# Side-chain edits in a minibinder for chromophore lyase CpcT/CpeT

A tyrosine projects from a strand of the chromophore lyase CpcT/CpeT from Oscillatoriophycideae, offering a broad ring at a site that also includes charged loops. This protein was the target of a 63-residue helical minibinder. Nothing was measured in a laboratory: every structure was computed, and every effect was judged from the predicted interface.

Target sequence: MKNNRLRTGVAIAFLWMATSTSHAVAELVMIEQQVKEVVSHLVGVMDTSAQARANPDSPDVRMTTCTVKLDSVDAGLNPPTSVFLYQEQALSQRLNSPYRQRFLRIAVSENGQSVESRGFKPQNPKTLIGLCNQSDGERVIPSNNLGKAVCSLFLKPVGENYIGQTPENGCPTNYRGAVSITNTIILHKEGMDTLDRGFDAAGNLVWGAKDLPYQFRWVEPQ

Starting binder: MLTEDDIKYVKEMYKKSGGADDGLDELLDFIRGNPDFFKKLIDRSRKEGDESLIKFLKEMPLD

The two are predicted to dock like this:
């Protein structure tokens, strides 16, 4: 009787369907854990002091990043699997005069295959200077201060590191003659390497480094 | 102390770096926030040549 072959075939098909469903859930849980790991590679204080000592043309800049919470007005903007960060960059000699401020939303990407860091230019940046020196309870931000979304990085693990990149054609901009921004970052245990570039409509590099990324390293003590 | 000539010089170097006019307000804000730093860069640029200042202005990802 051939019914044993049919029963075996049905059991195999059920195993494949169950395995596929479990794999998708396990992959989502893995990428949600990667969100936490990316956040741990970002939160804290880094600077480029070692690079500046080695290369007199390189600035000593400090990057300070902390977790923030949005107020509950837009609860959908803060789902359990996303984390909002505030980041400011300043010359190490003038921390009260940052030249770059961002909110970052760290979450599972919309296609579910990577970690997305979505950058926002704060609406009221001067009010945020030094925010990371405040306690956790004081780092609650009105949702309207989140500002304009400007660009996303998509991060994946490579060995013990994370590599993040802007979309293939970069992000649109109208900054300093550039129409497109690209950014590549490497998050590693010692810090972050980052290369920001702006390109004009002809594809010429109009700002950003040609060769050497900024090499941020953790500031002691942590 | 940044002089009017210093500010003019940095604007010229910003243009040499490929900076567009729509970035000038951000440059001035950065200079006002960091006058001692820019004084050192300008003095070095005048003494040793403008390559380092042009490189700095091109490479800084100002907001």

In the starting model, binder residues F30, M60 and L62 lay against that tyrosine, Y99. Binder R44 paired with target D57, and binder D63 with target R102 and K121. Each variant was compared with its parent, the best design up to that point.

## M60F

Replacing M60 in the binder's terminal loop with phenylalanine raised predicted affinity greatly. The methionine had rested on target Y99, its backbone hydrogen-bonded to target R176. Phenylalanine gave up that bond but reached target P59 and Y214 as well as Y99, suggesting that a broad ring suited this proline and tyrosine surface better than a flexible chain. This variant became the parent.

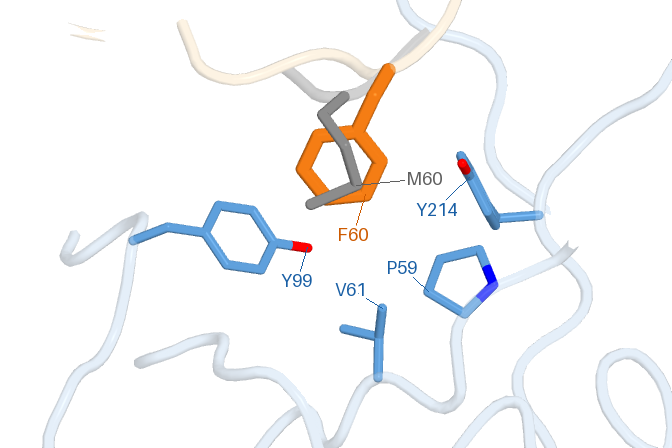
M60F beside target P59, V61, Y99 and Y214, with the old side chain in gray, the new one in orange and target residues in blue. Each close-up shows one of several predicted models, with close polar atoms joined by dashes; some don't hold up in repeat predictions, and the text doesn't count them.

## R44H

The R44H variant, edited in helix 3, was predicted to bind more weakly and was set aside. Arginine had leaned on target P56 and formed a salt bridge with D57. Histidine made no lasting contact, probably because it is shorter and mostly uncharged.

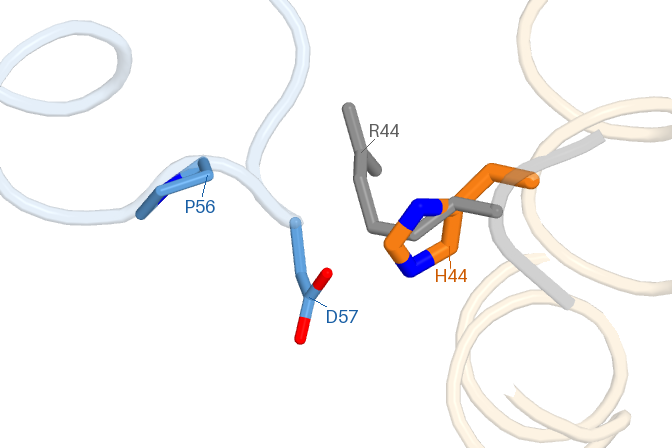
R44H with target P56 and D57.

## F30V

With F30V in helix 2, the design came out behind in the prediction, so F30 stayed. The phenyl ring had sat against target L91 and Y99, whereas valine only grazed them. Hydrophobic character without reach appeared insufficient.

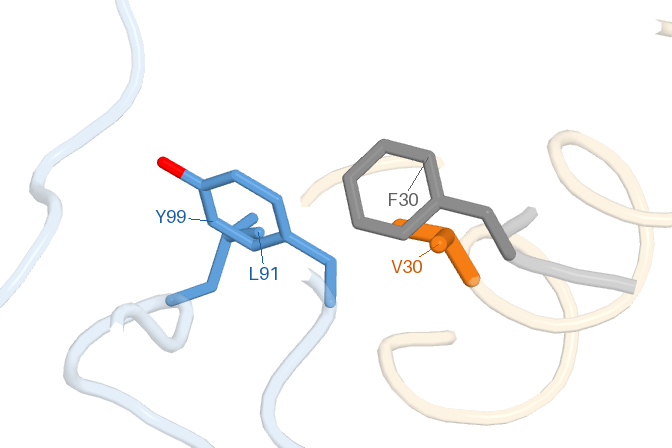
F30V beside target L91 and Y99.

## D36E

The helix 3 edit D36E gave a variant predicted to bind more tightly. Aspartate had only brushed target Q93, while glutamate formed a salt bridge with target R94. The extra methylene presumably brought the same charge within pairing distance. E36 joined F60 in the parent.

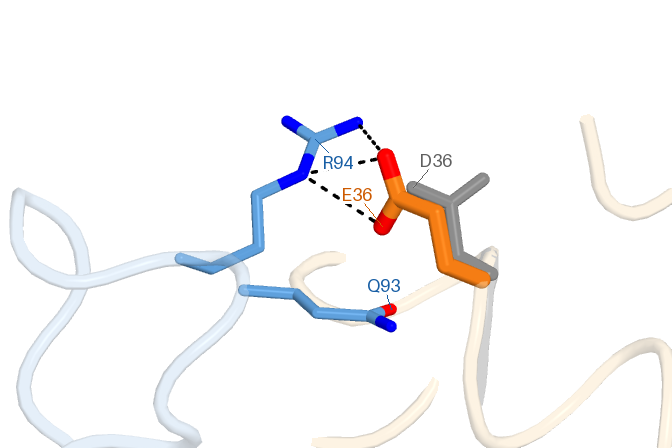
D36E near target Q93 and R94.

## D22Y and G33Y

Predicted affinity fell sharply when D22Y and G33Y were made together in helix 2, and neither was kept. Binder D22 had hydrogen-bonded to the backbone of target R176 and G177, and G33 had lightly touched target R94 and S97. The variant could not be placed reliably on the target. Either bulky ring might have crowded the interface, but their effects could not be separated.

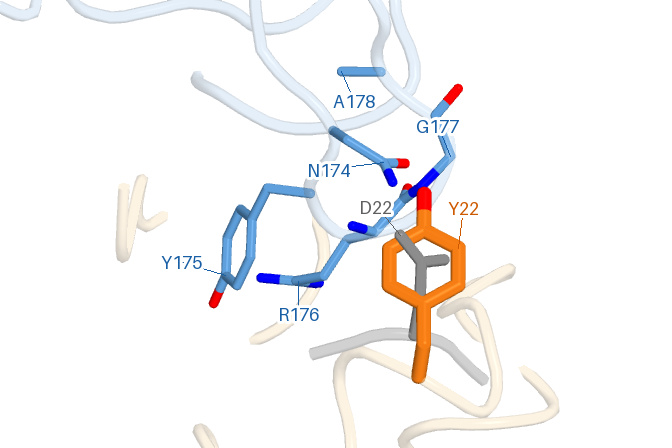
D22Y, laid onto the parent's pose, beside target N174 through A178.

## G19L

The loop edit G19L left predicted affinity about the same and was not adopted. Glycine had lacked a steady partner, and leucine reached target R176 and V206. However, binder Y14 and D22 lost contacts with R176, which may have offset the gain.

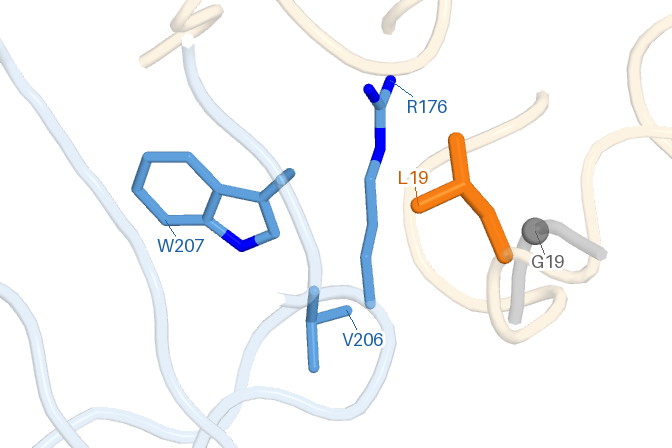
G19L with target R176, V206 and W207.

## F56H and K58I

A variant carrying F56H and K58I in helix 4 was predicted to bind far worse and was dropped. Histidine lost the contact that phenylalanine had made with target P59. At binder position 58, a backbone hydrogen bond to target G208 gave way to one with R176. A more polar ring may have suited the proline poorly, although either edit could have been responsible.

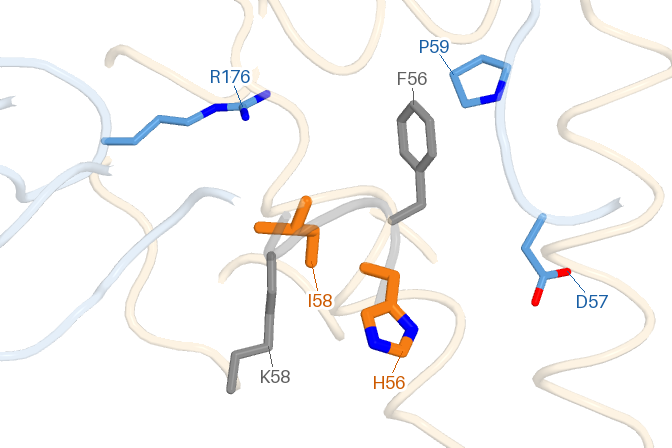
K58I and F56H near target D57, P59 and R176.

## F30M and L41Y

Combining F30M in helix 2 with L41Y in helix 3 put the design far behind in the prediction, leaving the parent unchanged. Binder F30 had covered target L91 and Y99, and L41 had adjoined target D57. No dependable arrangement of the complex emerged, so the contacts could not show which edit mattered.

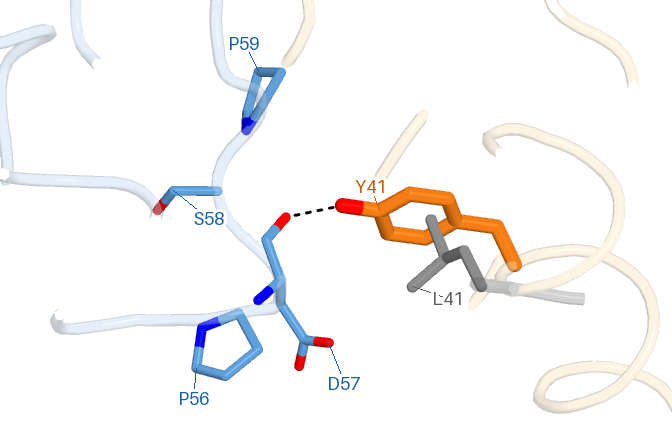
L41Y beside target P56, D57, S58 and P59.

## F30L

Predicted affinity fell with F30L, and the parent kept its phenylalanine. Leucine still met target Y99 but no longer lay against L91. Together with the valine result, this suggested that a full ring spanned the two target residues better than a smaller aliphatic group.

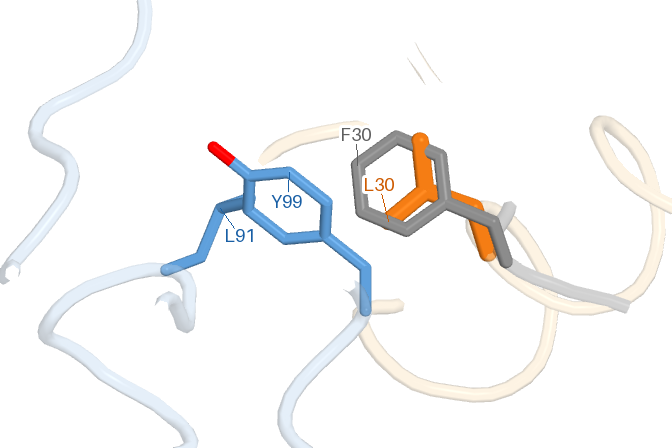
F30L with target L91 and Y99.

## E59N and D63Y

The variant with E59N in helix 4 and D63Y at the chain's end was predicted to bind much more weakly and was discarded. Asparagine retained the glutamate's contact with target A209 but not G208. Tyrosine exchanged salt bridges to target R100, R102 and K121 for packing against Y175, I181 and W207. Removing an acid from that basic cluster was a plausible cost, but neither edit was tested alone.

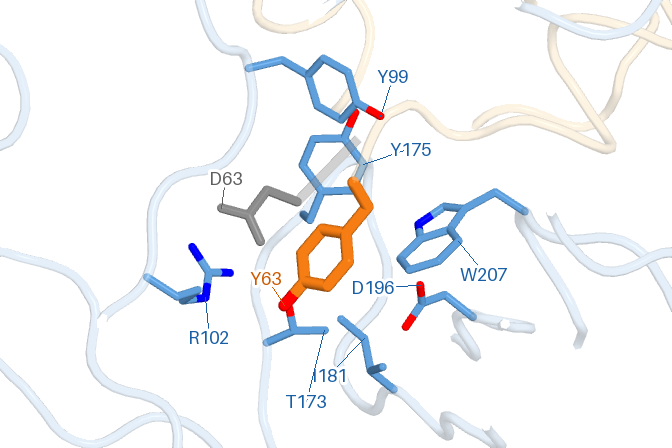
D63Y among target residues including R102, Y175, I181 and W207.

## E26G

E26G, in helix 2, came out roughly level with the parent in the prediction and was not carried forward. The glutamate had only skimmed target Y175, and glycine made no persistent contact, so there was apparently little to lose.

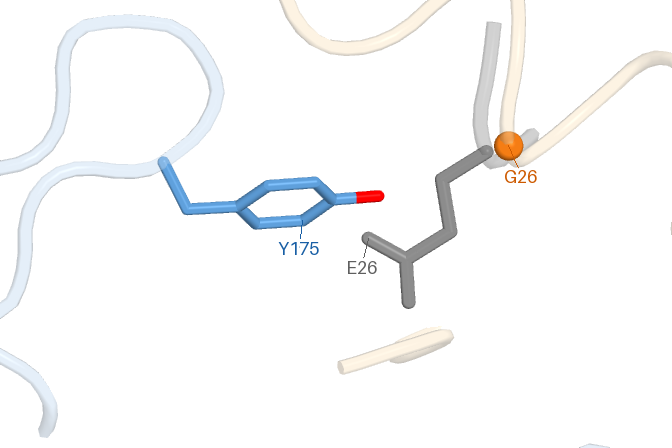
E26G beside target Y175.

## E36R

Reversing a charge with E36R made predicted affinity fall steeply, so E36 remained. The salt bridge to target R94 disappeared, and the new arginine scarcely reached target Q93. Aspartate had also lacked this bridge, but arginine probably added repulsion from R94.

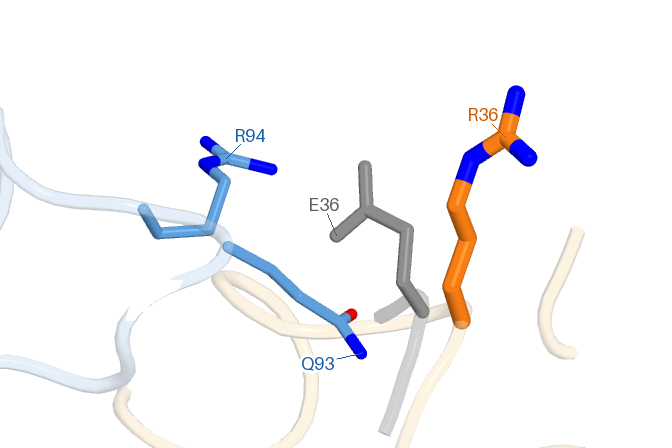
E36R near target Q93 and R94.

## F37S

The helix 3 variant F37S came out far behind in the prediction and was not retained. Phenylalanine had nestled among target D57, S58, P59 and L91. With serine, the binder's placement became uncertain. A small polar group presumably could not fill the space the ring had occupied.

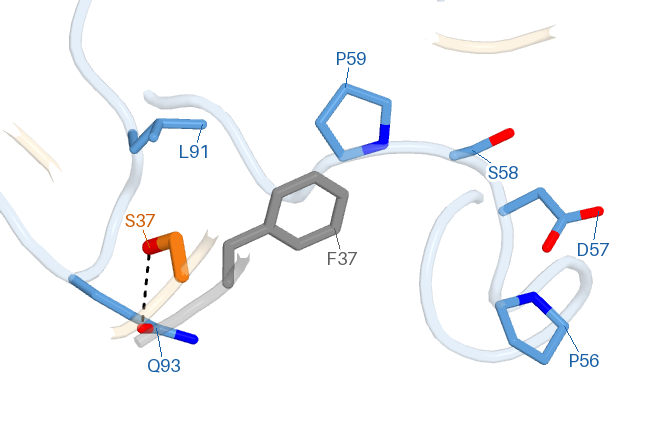
F37S with target P56 through P59, L91 and Q93.

## F56A

Trimming the binder's F56 to alanine gave a variant predicted to bind far more weakly, and the parent stood. The contact with target P59 vanished, while binder F60 and P61 lost their packing against target Y214 and W207, respectively. This single edit suggested that the ring both covered the proline and helped seat the binder's tail.

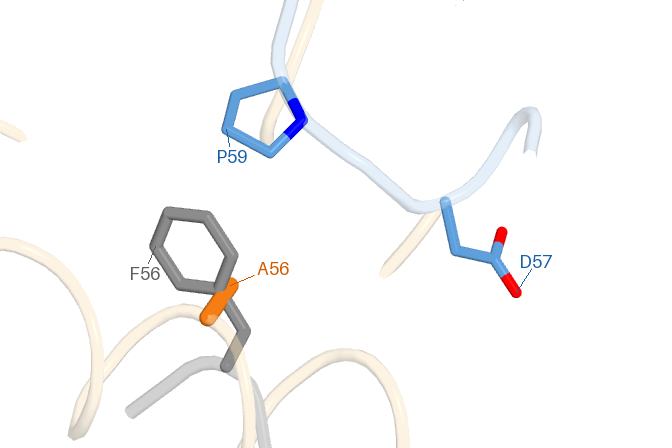
F56A beside target D57 and P59.

## L27M and S52R

Predicted affinity rose with L27M in helix 2 and S52R in helix 4, and both entered the parent. Serine had touched target D57 and hydrogen-bonded to it; arginine stayed against it and formed a salt bridge. Methionine just brushed target R176, where leucine had made no stable contact. The charge pair offered the more obvious explanation, but the gain could be assigned only to the edits together.

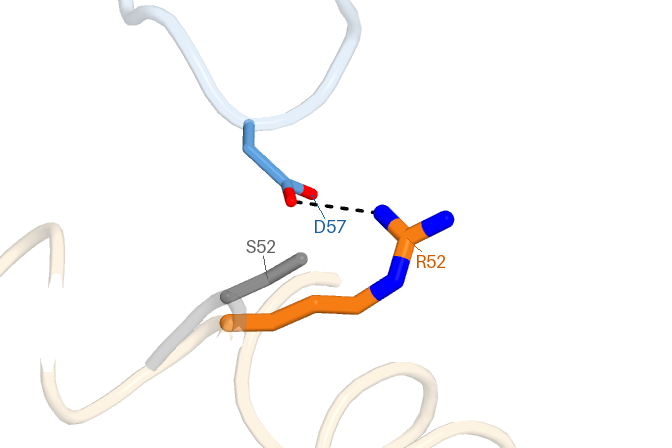
S52R with target D57.

## G19L alongside M27 and R52

Made in the updated parent, G19L produced essentially no change in predicted affinity and was left out. Glycine had marginally contacted target R176, whereas leucine settled against target V206 and W207. Binder Y14 again lost its hydrogen bond to target R176, consistent with an even trade.

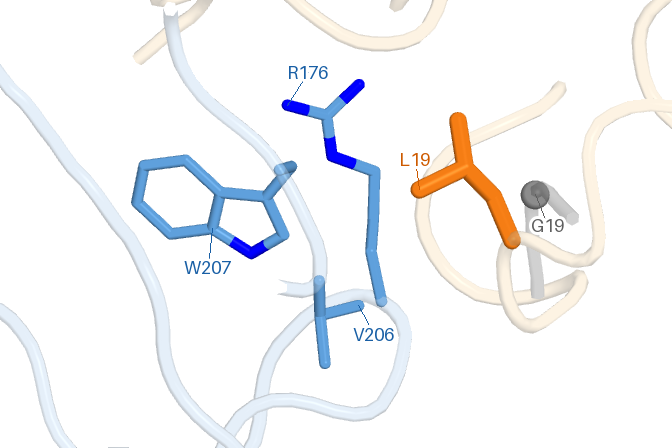
G19L near target R176, V206 and W207.

## N34F

N34F, in the loop between helices 2 and 3, was predicted to bind worse and was not kept. Phenylalanine preserved the asparagine's contacts with target L91 and R94 and added Y99, while binder P61 lost a backbone hydrogen bond to target R100. These changes did not clearly explain the decline.

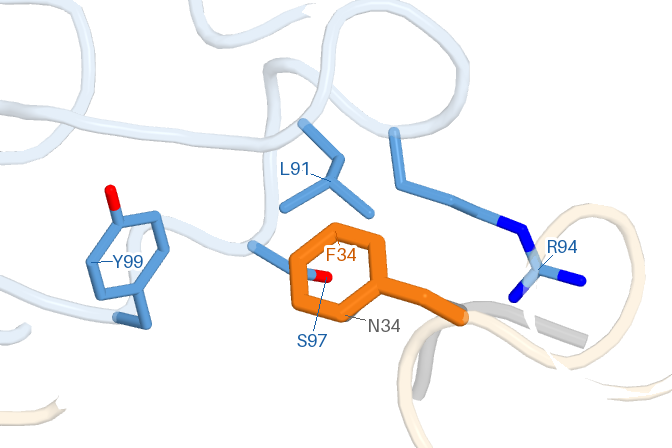
N34F beside target L91, R94, S97 and Y99.

## The resulting design

The best design carried L27M, D36E, S52R and M60F. It was predicted to bind far better than the starting binder, and its interface was modelled with confidence.

Final binder: MLTEDDIKYVKEMYKKSGGADDGLDEMLDFIRGNPEFFKKLIDRSRKEGDERLIKFLKEFPLD

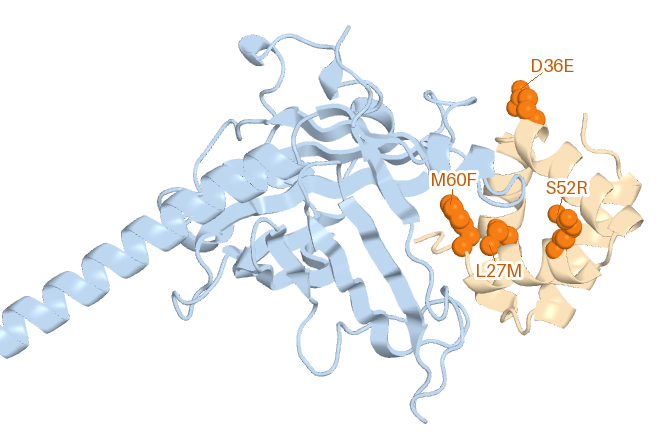
The whole final complex, with the target in pale blue, the binder in pale orange and side chains that differ from the start as orange spheres.

## What this target wants from a binder

The predictions favored an aromatic core of binder phenylalanines: F30 across target L91 and Y99, F37 between target L91 and the D57 to P59 loop, F56 on target P59, and F60 among target P59, Y99 and Y214. Smaller side chains at these positions lowered predicted affinity.

Around that core, the predictions favored complementary charges with enough reach, namely glutamate at binder position 36 for target R94 and arginine at 44 for target D57. Binder R52, also facing target D57, and binder D63, facing target R102 and K121, fitted this pattern, although their evidence came from paired edits.

The changes to avoid, by these predictions, were shrinking the core rings, placing a positive charge opposite target R94 and putting phenylalanine at binder position 34. Every paired variant that introduced tyrosine also fared poorly. Binder positions 19 and 26 tolerated the edits tried, but added hydrophobic contact at 19 brought no predicted advantage.